A tryptophan on a helix of the target, a DUF433 domain-containing protein, offers a broad aromatic surface in a site that mixes nonpolar and charged side chains. The binder is an antibody Fv, numbered sequentially along each chain.

Target: MELILEKHIERTPEVRSGKPRIAGRRITVSDIIIWHFRMGLSLEEIAVKYDLSLSAVYAAVSYYFDHKDEIDAEIDAGQLFYEEQKQRSPSLLKEARIFVNGY

Starting design: VH: QVQLVESGGGLVQPGGSLRLSCAASGLTISSYFMNWVRQAPGKGLEWVSVIWPDGKTDYADSVKGRFTISRHNSKNTLYLEMNSLRPEDTAVYYCARADKLLMLGMDVWGQGTTVTVSS VL: DIQLTQSPSSLSASVGDRVTITCQASQDVDFGLNWYQQKPGKAPKLLIYDISNLQTGVPSRFSASGSGTDFTFTISSLQPEDIATYYCQHTFQGYILFITFGGGTKVEIK

The two are predicted to dock like this:
Amino acid sequence: MELILEKHIERTPEVRSGKPRIAGRRITVSDIIIWHFRMGLSLEEIAVKYDLSLSAVYAAVSYYFDHKDEIDAEIDAGQLFYEEQKQRSPSLLKEARIFVNGY
Amino acid sequence: QVQLVESGGGLVQPGGSLRLSCAASGLTISSYFMNWVRQAPGKGLEWVSVIWPDGKTDYADSVKGRFTISRHNSKNTLYLEMNSLRPEDTAVYYCARADKLLMLGMDVWGQGTTVTVSS
Amino acid sequence: DIQLTQSPSSLSASVGDRVTITCQASQDVDFGLNWYQQKPGKAPKLLIYDISNLQTGVPSRFSASGSGTDFTFTISSLQPEDIATYYCQHTFQGYILFITFGGGTKVEIK
Repeated sequence: MELILEKHIERTPEVRSGKPRIAGRRITVSDIIIWHFRMGLSLEEIAVKYDLSLSAVYAAVSYYFDHKDEIDAEIDAGQLFYEEQKQRSPSLLKEARIFVNGY
Repeated sequence: QVQLVESGGGLVQPGGSLRLSCAASGLTISSYFMNWVRQAPGKGLEWVSVIWPDGKTDYADSVKGRFTISRHNSKNTLYLEMNSLRPEDTAVYYCARADKLLMLGMDVWGQGTTVTVSS
Repeated sequence: DIQLTQSPSSLSASVGDRVTITCQASQDVDFGLNWYQQKPGKAPKLLIYDISNLQTGVPSRFSASGSGTDFTFTISSLQPEDIATYYCQHTFQGYILFITFGGGTKVEIK
């Protein structure tokens, strides 16, 4: 089977912790979802603001809906990690990161 | 002309309560991320709270559980209800509009209202 | 939680000097790093948003750049009206919203 769509989304372990992102950019699918659905930026505003093609921005939204449970869990896990770090002392942040990563 | 005007500051004893108001003109507060930011005497800026256009709220840890941000859309007014006040809450309190297009840069500020918590 | 450390805490410079202020983040910042000017007794004023974008009506002598953890704010030619305290601010990274300010840098004319 050959896929007939230009590749707009990639993962690289060293970039943004391996999160799905716009190819060649540090902008993740989650970034675009938060900006659009939670902050209320239009997809066109995002494209203009960050000099992205509409194809790339719509591909990120398409990827989101094809992987919705995973991306939503990624967003929720990021919020939970942030709240846990705010509740811990600086000396516990290393141990908290090890614990959270194991979780 | 776009303007934010805070009121409701004053002198209060520790453990007391105050309600701050921020009246807006020339903007619709429900279209923006509306913030409270405070500045203790001789100190830097400290973010306190935000209310999102959709009504979601977030708070700095130092005030969580004691302060409540709210708004009244038809009055175009932002509020900060402050309970269990402590001396370290002494500050000038600003309301500020943040814009999603500015990545939540705060482009409109009030002149501030002073809260003094002292026994 | 991202901590922002500004350097220096204060400086004195002559009119016409190039002034540089740095803001160092405790973690990588990709978006939402902003710069404010606050004159004594006044509310802050937004100068630069989202790392390097000049706010409407702000003179072109103000600029900023940076990436990763290191961010720089520059006044290319200090003017008397630029006496103020300058703050960096971070608003969010990825899918985490948190708002924090740097400690500020006081700029004076010598």

Binder residues are marked VH or VL. All structures and binding effects here come from computation, and none has been measured in a laboratory.

## Variant 1: VL 31 and 98

VL takes F to H at position 31 and F to Y at position 98. The first phenylalanine lies against target I27, W35 and Y50, the second against target Y82. The variant ranks worse than the start. VL Y98 keeps its partner, while VL H31 hydrogen-bonds to target D31 but leaves I27 and Y50. Lost nonpolar contact may be the cost, though neither change is tested alone.

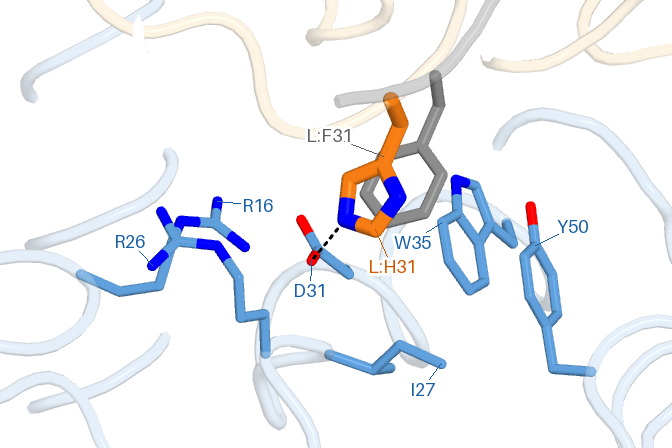
F to H at VL position 31 near target I27, W35 and Y50, with the old side chain gray, the new orange and the target blue. Here and below, any dashes link polar atoms that lie close in one sampled model; the text follows the consensus of the predictions, so the two can differ.

## Variant 2: VL 30 and 50

VL takes D to K at position 30 and D to N at position 50. VL D30 forms salt bridges with target R16 and R26; VL D50 pairs with target K49 and hydrogen-bonds to target Y50. The result ranks far worse, with no reliable placement on the target. Removing both acids and adding a lysine probably suits this positive patch poorly.

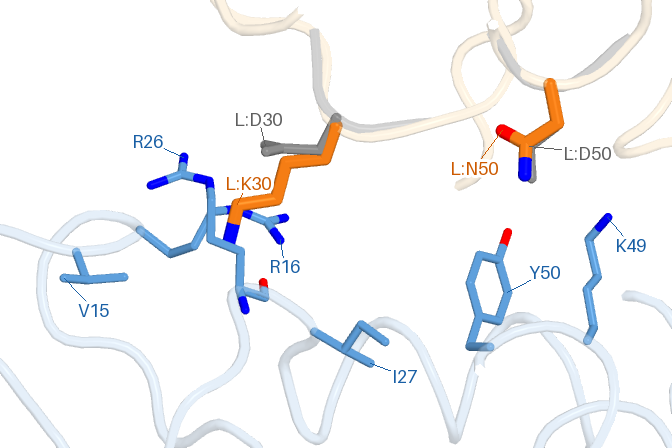
D to K at VL position 30 and D to N at 50, laid onto the earlier pose near target R16, R26 and K49.

## Variant 3: VL 94 and 96

In CDR-L3, VL takes G to N at position 94 and I to T at position 96. The glycine only grazes the target, and the isoleucine touches target Y82. The modelled interaction gets stronger, making this the best design so far. In a shifted pose, VL T96 retains that contact, while VL N94 meets target G78 and Y82 and forms a backbone-to-backbone hydrogen bond with Q79. The pair may seat the loop better.

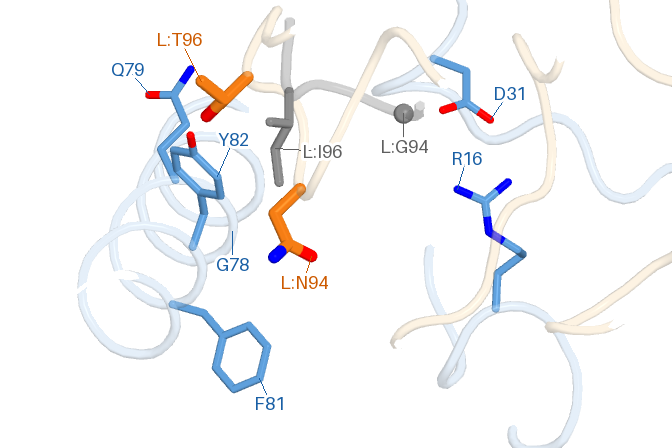
G to N at VL position 94 and I to T at 96, near target G78, Q79 and Y82.

## Variant 4: VH 101

The change is L to N at position 101 of VH, where leucine rests against target L41 and E45 and its backbone hydrogen-bonds to target K49. This is predicted to be very harmful. Asparagine keeps the backbone bond but loses both other contacts, suggesting that leucine's nonpolar surface matters.

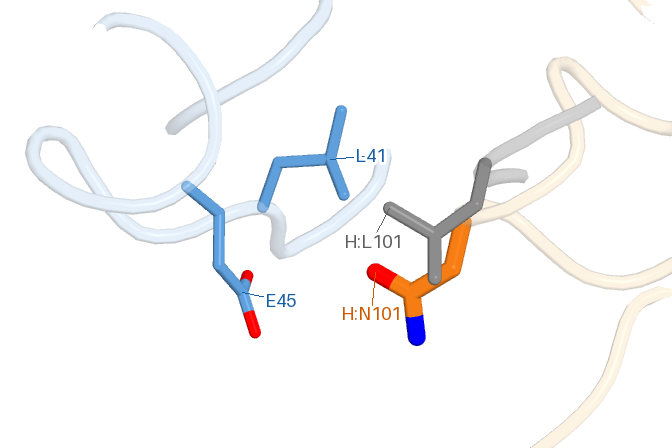
L to N at VH position 101, beside target L41 and E45.

## Variant 5: VL 52

Next comes S to D at position 52 of VL, a CDR-L2 residue without consistent target contact. The ranking stays about the same, and the change is not kept. The aspartate finds no steady partner either.

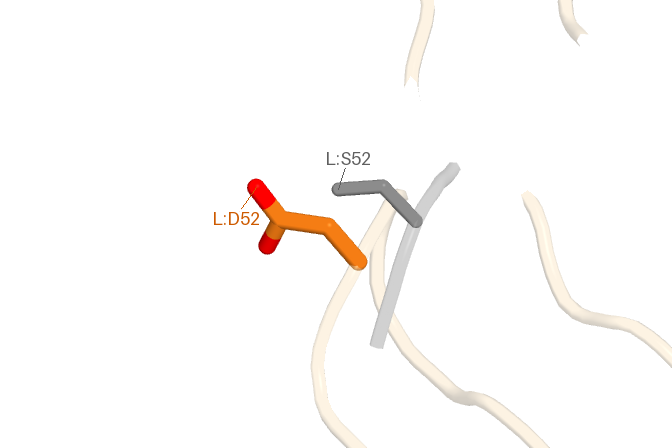
S to D at VL position 52, with no target residue close enough to draw.

## Variant 6: VH 103

VH takes M to L at position 103, which touches target W35 and K49. The change is predicted to be harmless but brings no gain, so methionine stays. Leucine reaches the same residues, apparently an adequate nonpolar substitute.

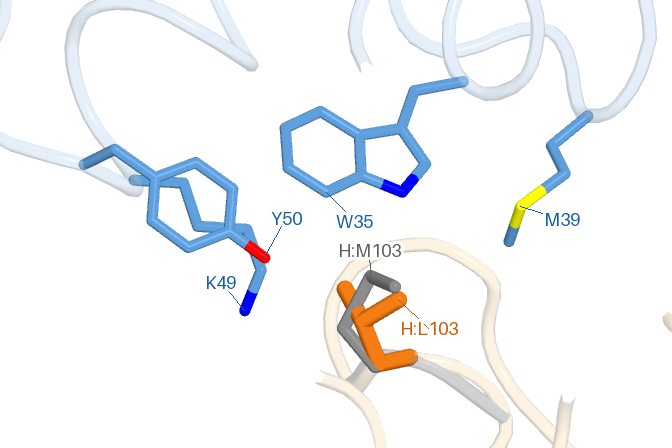
M to L at VH position 103 near target W35 and K49, with the old binder laid onto the new pose.

## Variant 7: VH 101 and VL 98

L to D at position 101 of VH accompanies F to Y at position 98 of VL. The leucine contacts target L41, E45 and K49, the phenylalanine target Y82. This variant is expected to be a weaker binder. VL Y98 adds target K86, but VH D101 loses leucine's contacts and sits near target E45, where like charges probably repel.

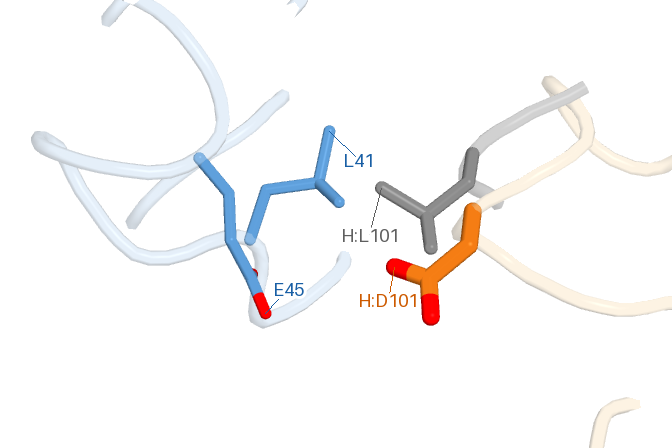
L to D at VH position 101, beside target L41 and E45.

## Variant 8: VH 102 and 106

In CDR-H3, VH takes L to K at position 102 and M to L at position 106. Neither old residue steadily touches the target. The variant ranks better, and both changes carry forward. VH K102 only brushes target K49, and VH L106 has no steady partner, so their contacts do not explain the gain. The pose shifts, moving VL F92 from target M39 to Q79 and Y82.

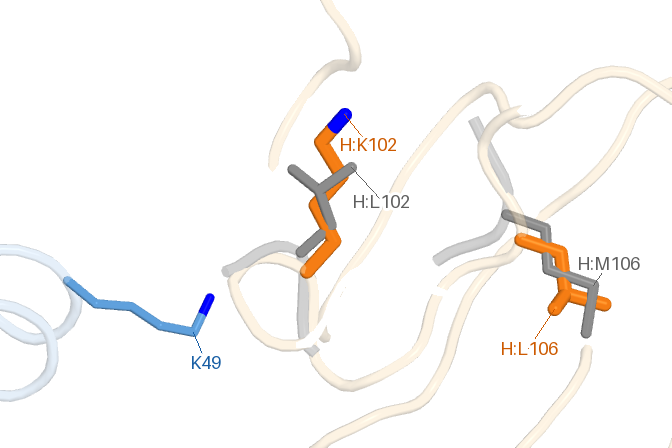
L to K at VH position 102 and M to L at 106, with target K49.

## Variant 9: VL 52

S to D at position 52 of VL returns on the updated design, where the serine still lacks a steady partner. It is predicted to be helpful and is kept. The aspartate makes no lasting contact, though the pose shifts and VL F98 reaches target K86. The effect seems indirect and dependent on the surrounding sequence.

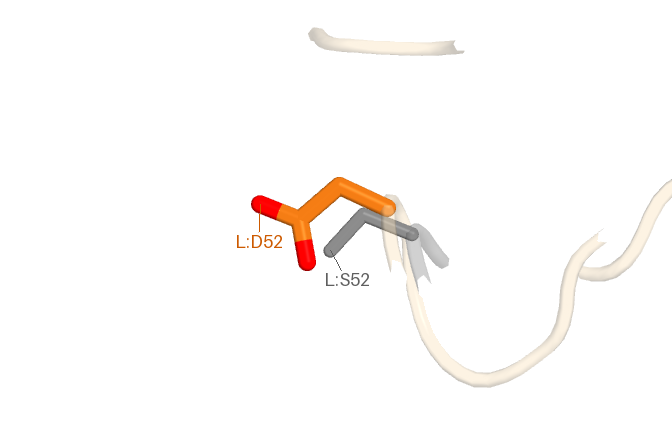
S to D at VL position 52, with no target residue within drawing range.

## Variant 10: VL 50 and 98

VL takes D to Y at position 50, which bonds to target K49 and Y50, and F to L at position 98, which touches target Y82 and K86. The pair is predicted to destabilize the complex greatly, and no dependable structure emerges. Losing the salt bridge is a plausible cause, but either change could contribute.

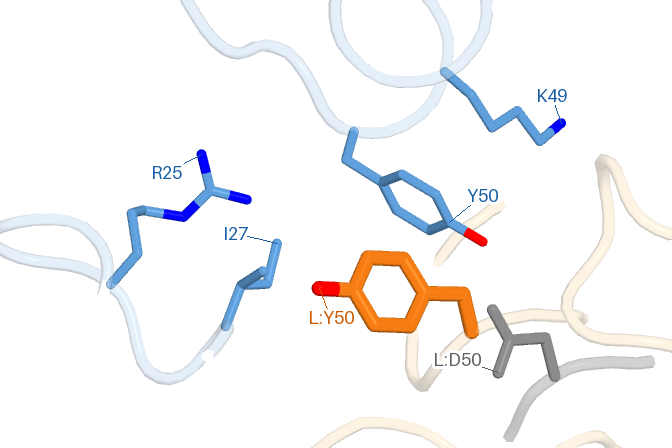
D to Y at VL position 50, near target K49 and Y50.

## Variant 11: VH 101

The change is L to F at position 101 of VH, replacing the leucine against target L41 and E45. The modelled interaction gets much weaker. Phenylalanine keeps those contacts and the backbone bond, but the pose shifts, separating VL L97 from target M39 and VL F98 from target K86. Size and shape seem to matter here alongside nonpolar character.

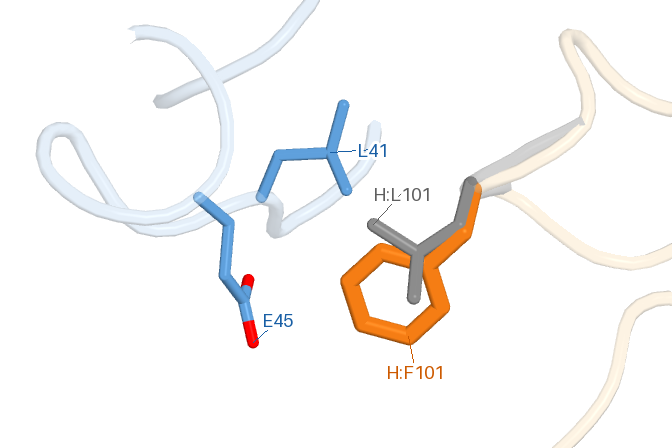
L to F at VH position 101, beside target L41 and E45.

## Variant 12: VL 92

VL takes F to Y at position 92, whose ring lies against target Q79 and Y82. Expected to be a stronger binder, this becomes the best design so far. The tyrosine settles against target D31, I34 and W35 and hydrogen-bonds to D31, while VH K100 and M103 gain contact with target M39. The added hydroxyl probably anchors the ring in this location.

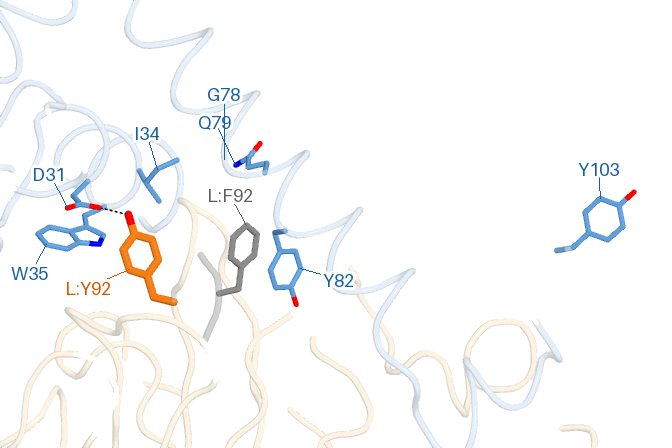
F to Y at VL position 92, among target D31, I34, W35 and Y82.

## Variant 13: VL 92

Y to R at position 92 of VL replaces that tyrosine against target D31, I34 and W35. The variant ranks far worse. Although arginine could in principle pair with the aspartate, it leaves all three for target Y82. Opposite charge apparently cannot replace a well-fitted ring.

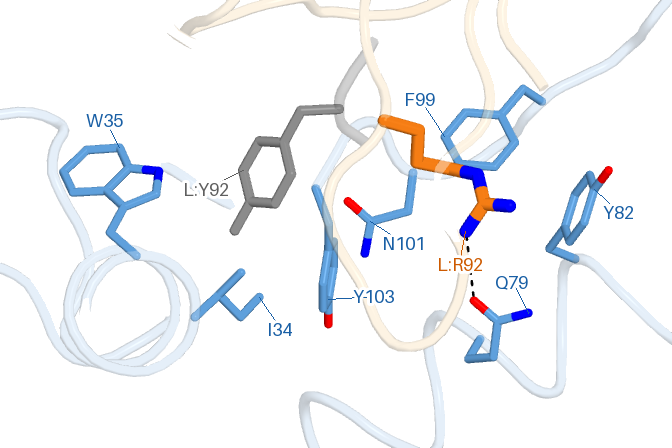
Y to R at VL position 92, near target I34, W35 and Y82.

## Variant 14: VL 50 and 95

VL takes D to Y at position 50 and Y to R at position 95. The aspartate bonds to target K49 and Y50. The old tyrosine nestles among target K19, S30, D31, I34, E74 and I75, hydrogen-bonding to T28 and E74. The modelled interaction gets far weaker, and the binder cannot be placed with confidence. Two anchors are probably disrupted together, so their effects cannot be separated.

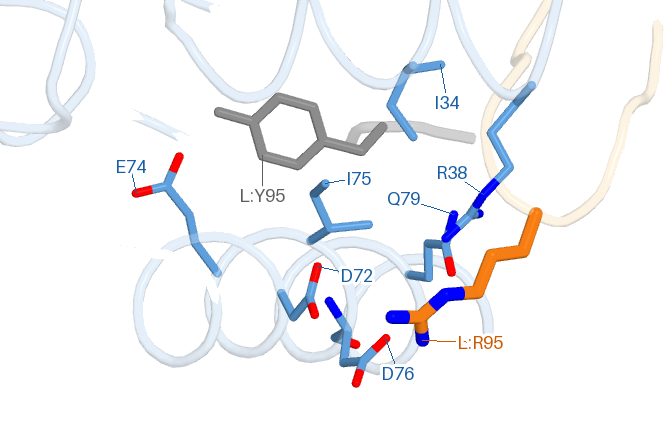
Y to R at VL position 95, laid onto the earlier pose near target I34, E74 and I75.

## Variant 15: VH 104 and VL 92

L to W at position 104 of VH joins Y to E at position 92 of VL. The leucine touches target M39, the tyrosine target D31, I34 and W35. The combination is predicted to be very harmful and leaves the pose uncertain. Tryptophan may crowd target M39, and glutamate may repel target D31.

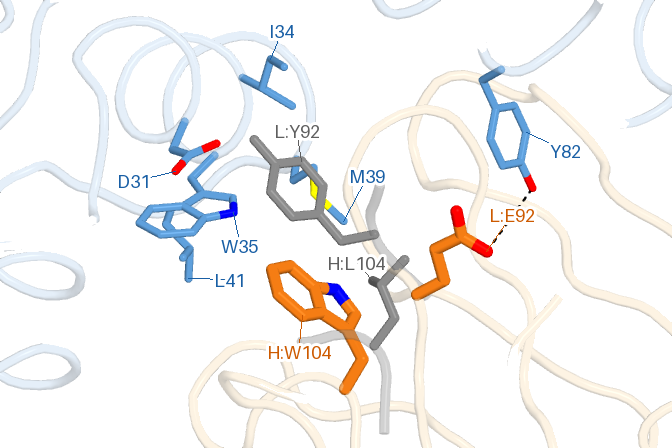
L to W at VH position 104 and Y to E at VL position 92, near target D31, W35 and M39.

## Variant 16: VL 94 and 95

VL takes N to S at position 94, which contacts target G78 and Q79, and Y to I at position 95, the ring bonded to target T28 and E74. A much weaker binder is expected. Serine only skims the surface, isoleucine touches just target I75 and Q79, and VL Y92 loses its bond to target D31. The smaller side chains probably cannot hold the loop in place.

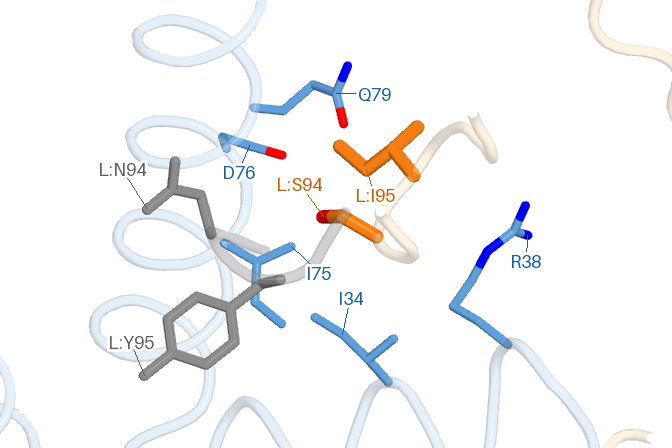
N to S at VL position 94 and Y to I at 95 near target I75 and Q79, with the old binder laid onto the new pose.

## What the predictions favor

Variant 12 is the overall best and ranks far better than the start. It carries VH K102 and L106 with VL D52, Y92, N94 and T96.

Final design: VH: QVQLVESGGGLVQPGGSLRLSCAASGLTISSYFMNWVRQAPGKGLEWVSVIWPDGKTDYADSVKGRFTISRHNSKNTLYLEMNSLRPEDTAVYYCARADKLKMLGLDVWGQGTTVTVSS VL: DIQLTQSPSSLSASVGDRVTITCQASQDVDFGLNWYQQKPGKAPKLLIYDIDNLQTGVPSRFSASGSGTDFTFTISSLQPEDIATYYCQHTYQNYTLFITFGGGTKVEIK

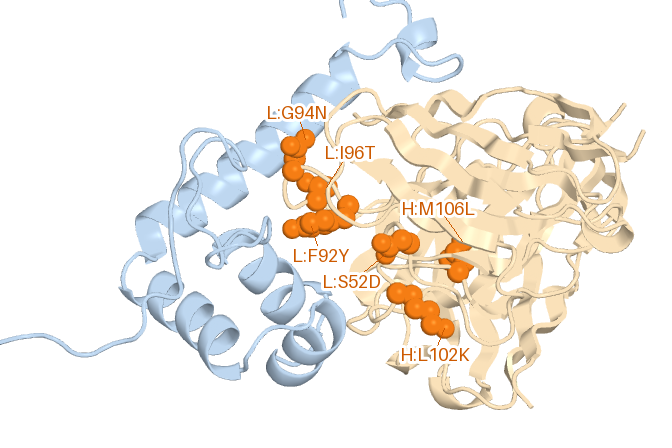
The final complex, with the target pale blue, the binder pale orange and side chains that differ from the start as orange spheres.

The predictions favor aromatic rings around target I34 and W35: phenylalanine at VL 31 and hydrogen-bonding tyrosines at VL 92 and 95. Acids at VL 30 and 50 complement target R16, R26 and K49. Among these positions, only VL 92 is tested alone. Asparagine and threonine at VL 94 and 96 are favored as a pair along the helix bearing target Q79 and Y82.

In VH, leucine at 101 suits target L41 and E45 better than polar, acidic or aromatic replacements, while 103 accepts methionine or leucine. The gains from VH K102 with L106, and from VL D52, lack a direct structural explanation and may not transfer to other designs.

The predictions argue against removing the paired acids, placing like charges together, replacing the CDR-L3 tyrosines with charged or smaller residues, and enlarging the VH leucines that face target M39 and L41.